Editing a nanobody against an ester cyclase

The target is an ester cyclase from Actinomycetes: MNLLEQKYERWNSRDFEGAAACYTEDGTHHDQTLGLTWTPKEFAEFTKLMFDVIPELRFEIVHSFQTDSYVAGELVMYGRFENDIGDVKATGKPLKVHVATFGEIRDGKIHRMTDYYNKLELTGEA

The starting nanobody, numbered sequentially along its chain: EVQLVESGGGLVQAGGSLRLSCVASGITSNLVYTAWYRQPPGNERDWVATIFVVFTNYADSVKGRFTVSRDNAKNTLYLQMNSLEPEDTATYYCWDYMRDIWGQGTLVTVSS

A model of the two together, with the target as the first chain:
Amino acid sequence: MNLLEQKYERWNSRDFEGAAACYTEDGTHHDQTLGLTWTPKEFAEFTKLMFDVIPELRFEIVHSFQTDSYVAGELVMYGRFENDIGDVKATGKPLKVHVATFGEIRDGKIHRMTDYYNKLELTGEA
Amino acid sequence: EVQLVESGGGLVQAGGSLRLSCVASGITSNLVYTAWYRQPPGNERDWVATIFVVFTNYADSVKGRFTVSRDNAKNTLYLQMNSLEPEDTATYYCWDYMRDIWGQGTLVTVSS
């Protein structure tokens, strides 16, 4: 099981700390579509919030591969925005977001991971 | 230490426009869940608009006139205020949900 498969298996199991542990301690996660950069700990906290708002959230890996230095994949994020968060109202609409993800590996862990996707699939406007 | 600093307030005639900015300093993570509130003179703070990731919502009183947006490269939240009315006169604050911190506020005065 490659690093991408391990990370998303842990995300899908709501093991947020275990998913963050797939990164090096000084690793980073980048959302290129929204221009966001996180530490693994910050990204785990944000992702936990996303699972609270989208309780059926899951990731399916379509393709993945890993070399000694790189891991990459195509994945689909499924869910439905079902729970309000503060003053933001749940849309109740299904989400299907196709994601390309690329990572650099150091010391057997993800050192830098970058996600690319169509923002309109996240808003539900695609 | 994380700080939020609002700017862009001032005096504007009714029907005019202003764009407020809220810049986050001293942070390495992004403003993914933030809001604008306003406090009219002598009144309590009222919710104006919220952005969570890509999702937004607005108070009924500002819908269609105000737009919240974010420039993540600049760690900056914006509030575009169009068709301003005297009732929009207030000190405007930004709020970061993840850290539960507020800015110092920026005063908007709308004259008739």
């Amino acid at each position: 099981m490659n690093l991408l498969e391990q990370k998303y298996e842990r995300w899908n199991s709501r093991d947020f700390e275990g998913a963050a542990a797939c990164y090096t301690e000084d690793g980073t996660h980048h959302d290129q579509t929204l221009g966001l950069t996180w530490t693994p700990k910050e990204f785990a906290e944000f992702t936990k919030l996303m699972f609270d708002v989208i309780p059926e959230l899951r990731f399916e890996i379509v393709h993945s591969f890993q070399t000694d230095s790189y891991v990459a994949g195509e994945l689909v994020m499924y869910g439905r925005f079902e729970n309000d968060i503060g003053d933001v109202k749940a849309t109740g609409k299904p989400l299907k977001v196709h994601v390309a993800t690329f990572g650099e590996i150091r010391d057997g862990k993800i050192h830098r991971m970058t996600d690319y996707y169509n923002k309109l699939e996240l808003t539900g406007e695609a | 230490e994380v700080q939020l600093v609002e700017s862009g307030g001032g005096l504007v005639q009714a029907g005019g426009s202003l764009r407020l900015s809220c810049v986050a300093s001293g942070i390495t993570s992004n403003l993914v869940y933030t809001a604008w509130y306003r406090q009219p003179p002598g009144n309590e703070r009222d919710w104006v608009a919220t952005i969570f990731v890509v999702f937004t919502n607005y108070a009924d009183s500002v819908k269609g006139r105000f737009t919240v947006s974010r420039d993540n490269a600049k760690n900056t939240l914006y509030l575009q205020m169009n068709s301003l009315e005297p009732e929009d006169t207030a000190t405007y604050y930004c709020w970061d949900y993840m850290r539960d911190i507020w800015g110092q506020g920026t005063l908007v005065t709308v004259s008739s």

All structures and effects on binding here are a model's best guesses, computed rather than measured.

Trial 1. What happens with tyrosine in place of Asn57, a residue in the binder's CDR2 loop that hydrogen-bonds to the backbone of target Asp87? Prediction: The edit is expected to enhance affinity, and this design becomes the incumbent. Tyr57 trades the hydrogen bond for contact with Ile85 and Val88 in the same target loop, whose nonpolar side chains probably suit an aromatic ring. Elsewhere, binder Tyr37 replaces Trp47 as a hydrogen-bond partner of target Asp87, while binder Phe52 reaches target Phe81 and binder Phe55 reaches target Leu122.

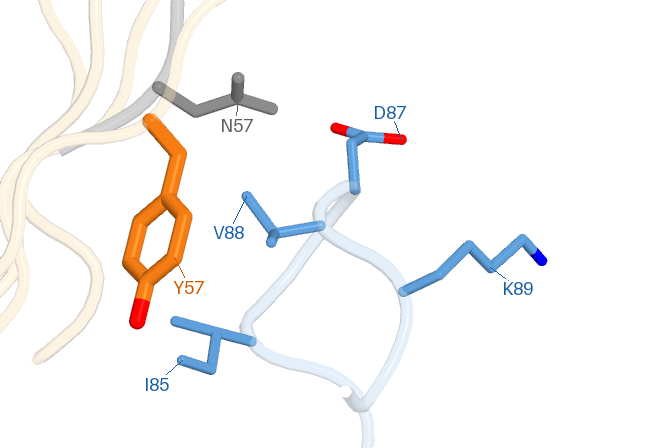
Tyrosine (orange) in place of Asn57 (gray), with target Ile85, Asp87, Val88 and Lys89 in blue. Each close-up shows one of several predicted models, with close polar atoms joined by dashes; the discussion ignores those that don't recur across predictions.

Trial 2. Binder Tyr57 now rests against target Ile85 and Val88, so what does tryptophan in its place do? Prediction: Computed affinity decreases, and tyrosine stays. Trp57 touches the same residues, while binder Phe55 gains target Leu95 and loses Thr123. The larger ring may disturb its neighbours without finding anything new to hold.

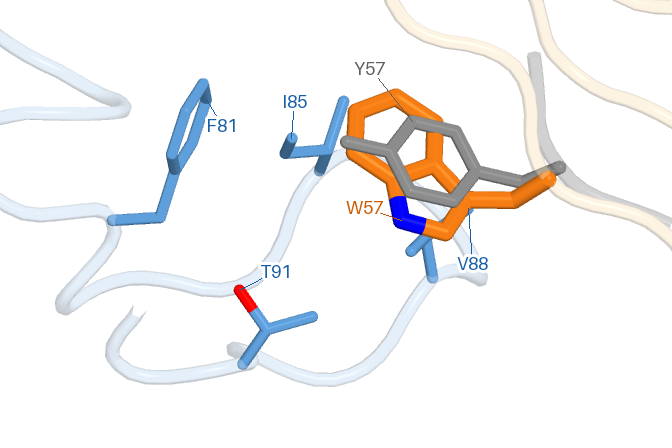
Tryptophan in place of Tyr57, with target Phe81, Ile85, Val88 and Thr91.

Trial 3. How does leucine fare in place of binder Tyr57, against target Ile85 and Val88? Prediction: The edit is predicted to be deleterious and is dropped. Leu57 keeps Val88 but loses Ile85. Binder Tyr33 and Phe52 gain contacts with that loop, but binder Phe52 and Phe55 part from target Phe81 and Leu122, respectively. Being hydrophobic is apparently not enough at this position.

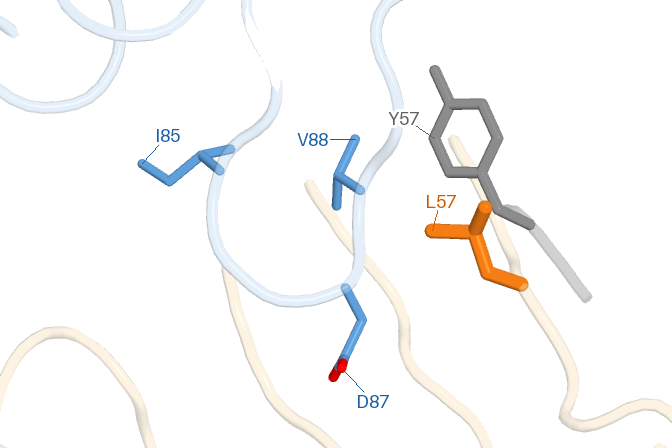
Leucine in place of Tyr57, with target Ile85, Asp87 and Val88.

Trial 4. What about alanine in place of Phe52, a CDR2 residue nestled among target Met50, Val53, Phe81 and Ile85? Prediction: Modelled affinity decreases, so the incumbent stands. Ala52 only grazes Ile85, and binder Phe55 loses target Leu122, although binder Tyr33 gains target Phe46. A methyl group is probably too small to cover this hydrophobic patch.

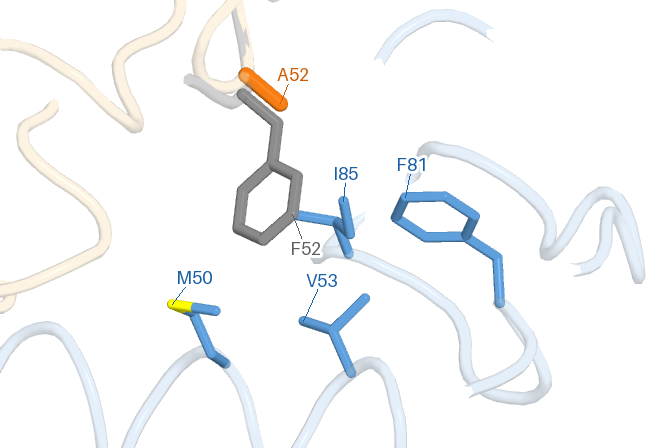
Alanine in place of Phe52, with target Met50, Val53, Phe81 and Ile85.

Trial 5. The binder's own Val53, in CDR2, leans on Phe46 in a target helix. What follows from proline in its place? Prediction: This edit is expected to reduce affinity, and valine is retained. Pro53 still meets Phe46, so the contacts do not explain the result. One possibility is that proline's restricted backbone fits this loop poorly.

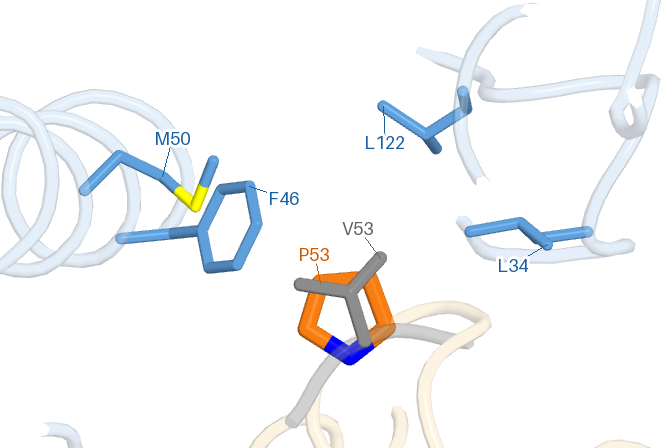
Proline in place of binder Val53, with target Leu34, Phe46, Met50 and Leu122.

Trial 6. What does tryptophan do in place of binder Phe52, whose ring touches target Met50, Val53, Phe81 and Ile85? Prediction: It is predicted to be damaging and is not kept. Trp52 holds those partners and adds target Leu49 and Ile54, and the backbone of binder Ser29 gains a hydrogen bond to target Glu42. However, binder Val32 loses target Trp38, and binder Val54 loses target Thr123. The extra bulk may shift how the nanobody sits, so wider local contact need not mean a better overall fit.

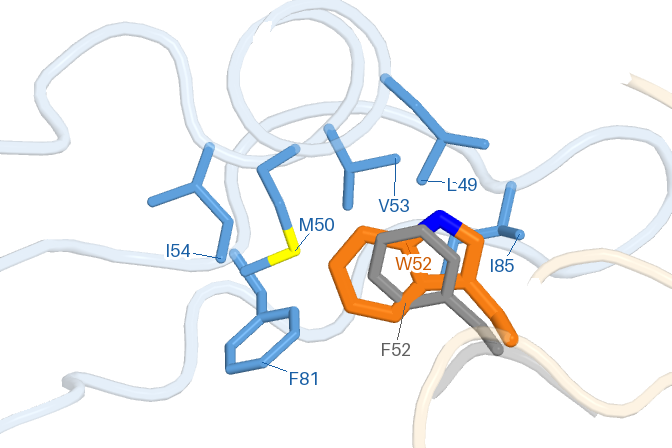
Tryptophan in place of Phe52, with target Leu49, Met50, Val53, Ile54, Phe81 and Ile85.

Trial 7. Thr50 in CDR2 only brushes target Ile85 and Val88. What is the effect of serine in its place? Prediction: Expected affinity decreases, and threonine stays. Ser50 keeps just a faint contact with Val88, while binder Val32, Tyr33 and Phe55 lose target Leu36, Leu49 and Thr123, respectively. Threonine's methyl group may help position other binder residues, despite doing little at the interface itself.

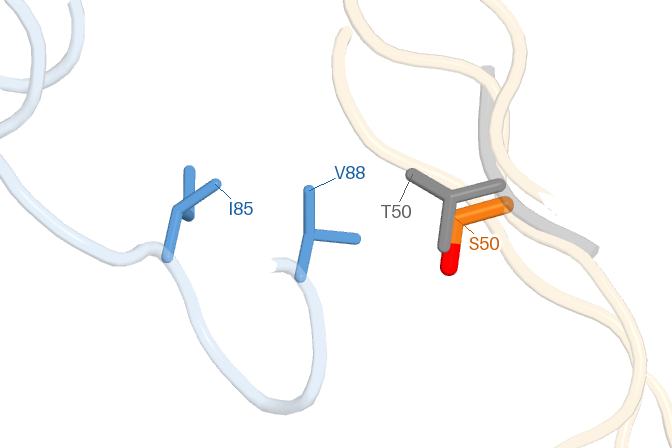
Serine in place of Thr50, with target Ile85 and Val88.

Trial 8. What comes of leucine in place of Ser29, a CDR1 residue in marginal contact with target Glu42? Prediction: The edit is predicted to be neutral, and the incumbent is unchanged. Leu29 finds no lasting partner on the target, so its added hydrophobic surface probably goes unused.

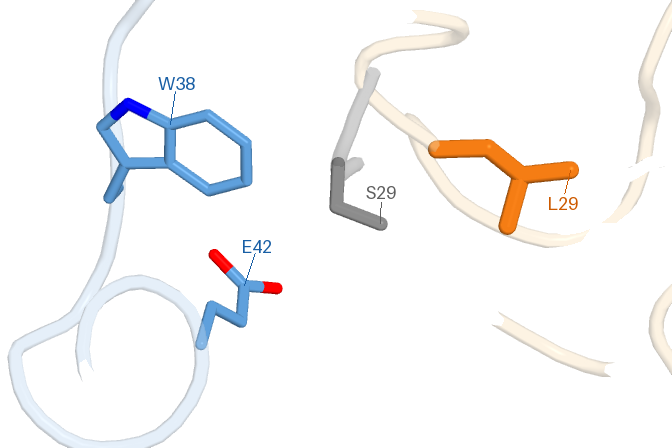
Leucine in place of Ser29, with target Trp38 and Glu42.

Trial 9. How does the design respond to arginine in place of binder Tyr57, which lies on target Ile85 and Val88? Prediction: Arginine is expected to reduce affinity and is set aside. Arg57 touches only Val88, and binder Phe55 loses target Thr123. A flexible, charged chain seems a poor substitute for a ring against these nonpolar residues.

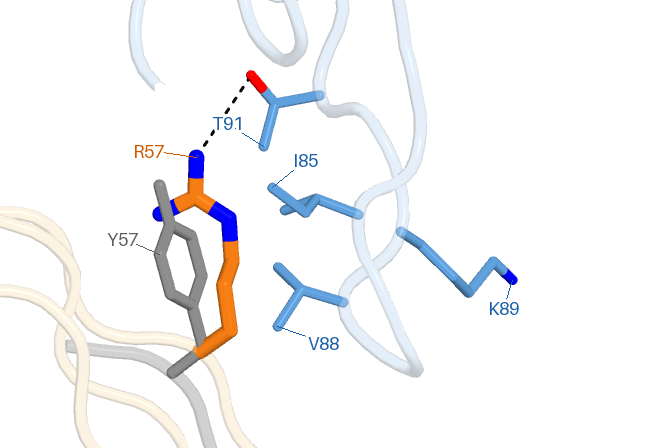
Arginine in place of Tyr57, with target Ile85, Val88, Lys89 and Thr91.

Trial 10. What happens with valine in place of binder Phe52, beside target Met50, Val53, Phe81 and Ile85? Prediction: Computed affinity decreases, so phenylalanine remains. Val52 reaches only Ile85. Valine is hydrophobic too, but is probably too short to span the gap between that loop residue and the helix carrying Met50.

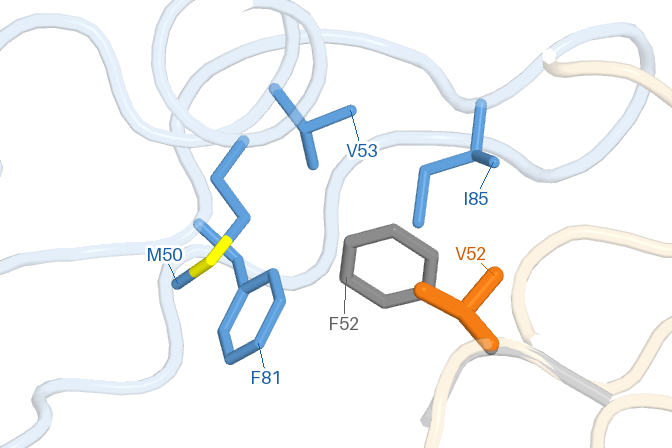
Valine in place of Phe52, with target Met50, Val53, Phe81 and Ile85.

Trial 11. Asn30 in CDR1 hydrogen-bonds to the backbone of target Thr37 and sits against Trp38 on the same strand. What does aspartate in its place do? Prediction: The edit is predicted to be deleterious and is discarded. Asp30 touches target Leu36 instead, and the hydrogen bond from binder Asn72 to the backbone of target Leu34 also disappears. Binder Val32 and Val54 lose target Trp38 and Thr123, respectively. Asparagine's amide can donate a hydrogen bond where aspartate's carboxylate cannot, which may explain the looser fit along the strand.

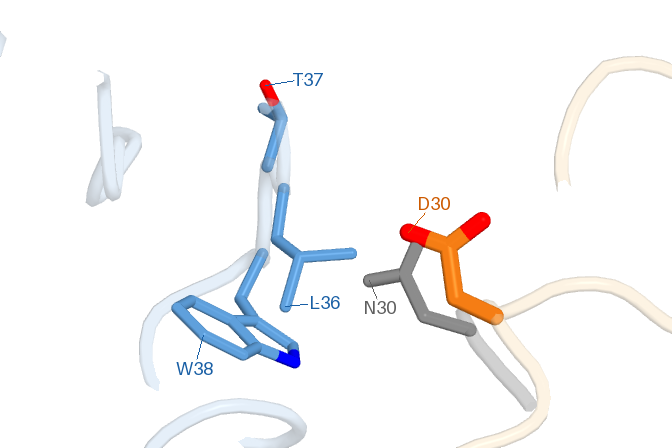
Aspartate in place of Asn30, with target Leu36, Thr37 and Trp38.

Trial 12. What about lysine in place of binder Ser29, which just skims target Glu42? Prediction: Lysine is predicted to be tolerated, with no clear gain, so serine stays. Despite its positive charge, Lys29 forms no persistent contact with the glutamate or any other target residue, and binder Val32 loses target Leu36. Like leucine, it probably faces the solvent.

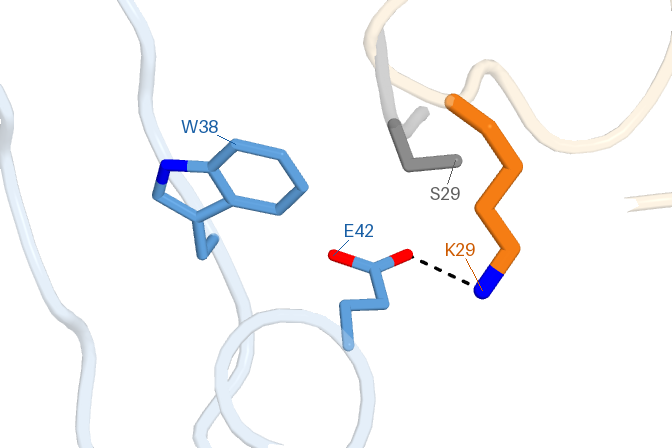
Lysine in place of Ser29, with target Trp38 and Glu42.

Trial 13. Binder Phe52 contacts target Met50, Val53, Phe81 and Ile85. How does glycine fare in its place? Prediction: The edit is expected to reduce affinity, and the incumbent holds. Gly52 makes no consistent contact, binder Phe55 loses target Leu122, and binder Asn72 loses its hydrogen bond to target Leu34. Binder Val53 and Trp95 pick up target Leu34 and Gly86, respectively, but this apparently cannot make up for the missing ring.

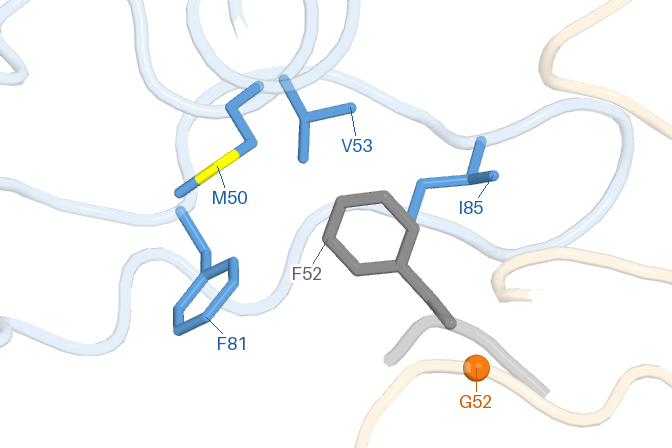
Glycine in place of Phe52, with target Met50, Val53, Phe81 and Ile85.

Trial 14. What is the effect of methionine in place of binder Tyr57, the partner of target Ile85 and Val88? Prediction: Methionine is predicted to be damaging and is not carried forward. Met57 leaves both residues for target Lys89. Binder Tyr33 gains target Val88, but binder Val32, Phe52 and Phe55 lose target Trp38, Ile85 and Leu122, respectively. Taken with the other variants here, this suggests that the site prefers a flat ring of tyrosine's size.

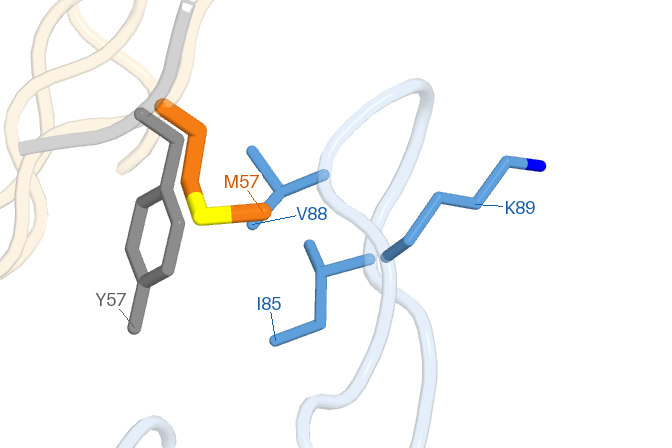
Methionine in place of Tyr57, with target Ile85, Val88 and Lys89.

Trial 15. What follows from isoleucine in place of Val54, a CDR2 residue touching target Leu34, Lys119, Leu122 and Thr123? Prediction: Modelled affinity is about the same, and valine is retained. Ile54 has the same partners, which suggests that there is room for an extra carbon but little to gain from it.

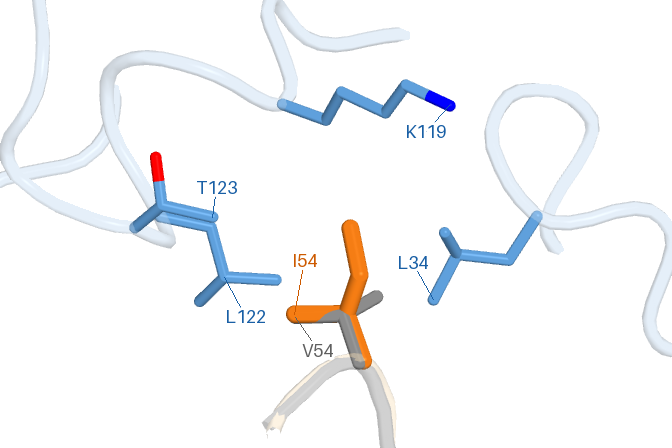
Isoleucine in place of binder Val54, with target Leu34, Lys119, Leu122 and Thr123.

Trial 16. Phe55 in CDR2 lies against target Phe81, Leu122 and Thr123. What does tyrosine in its place do? Prediction: The edit is predicted to be advantageous, and this design becomes the incumbent. Tyr55 gives up Thr123, keeps Phe81 and Leu122, and adds a hydrogen bond to the backbone of Leu122. Binder Tyr33 gains target Val88, while binder Phe52 loses target Phe81 and Ile85. The likely benefit is that the hydroxyl finds a polar partner while the ring preserves much of its packing.

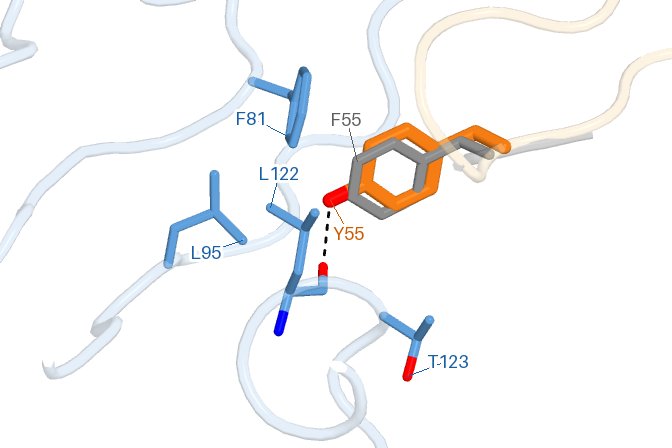
Tyrosine in place of Phe55, with target Phe81, Leu95, Leu122 and Thr123.

The best design overall carries tyrosine in place of both Phe55 and Asn57: EVQLVESGGGLVQAGGSLRLSCVASGITSNLVYTAWYRQPPGNERDWVATIFVVYTYYADSVKGRFTVSRDNAKNTLYLQMNSLEPEDTATYYCWDYMRDIWGQGTLVTVSS

Its predicted affinity is far higher than that of the starting nanobody, though confidence in the modelled interface is only moderate.

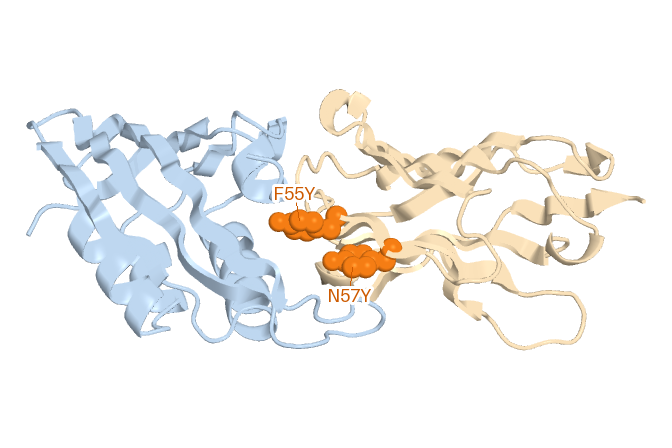
The final complex, with the target in pale blue, the binder in pale orange and the edited side chains, Tyr55 and Tyr57, as orange spheres.

What does this target want from a binder? The predictions favor a CDR2 that covers its hydrophobic surface with well-sized aromatic rings. That means phenylalanine at binder position 52 against the target helix bearing Leu49, Met50 and Val53, tyrosine at 55 to meet target Phe81 and hydrogen-bond to the Leu122 backbone, and tyrosine at 57 on the target loop around Val88. Among these rings, they favor compact branched side chains: threonine at 50, valine at 53, and valine or isoleucine at 54.

Around this core, the predictions favor asparagine at binder position 30, hydrogen-bonded to the backbone of target Thr37. Binder Tyr33, Tyr37 and Asn72 supply further hydrogen bonds in the final model, and Val32, Trp47, Tyr97 and Met98 add packing, but no trial tests these positions. Position 29 accepts leucine or lysine with no predicted gain.

The predictions argue against shrinking or enlarging the binder's ring at 52, and against replacing Tyr57 with tryptophan, leucine, arginine or methionine. They also disfavor aspartate at 30, serine at 50 and proline at 53.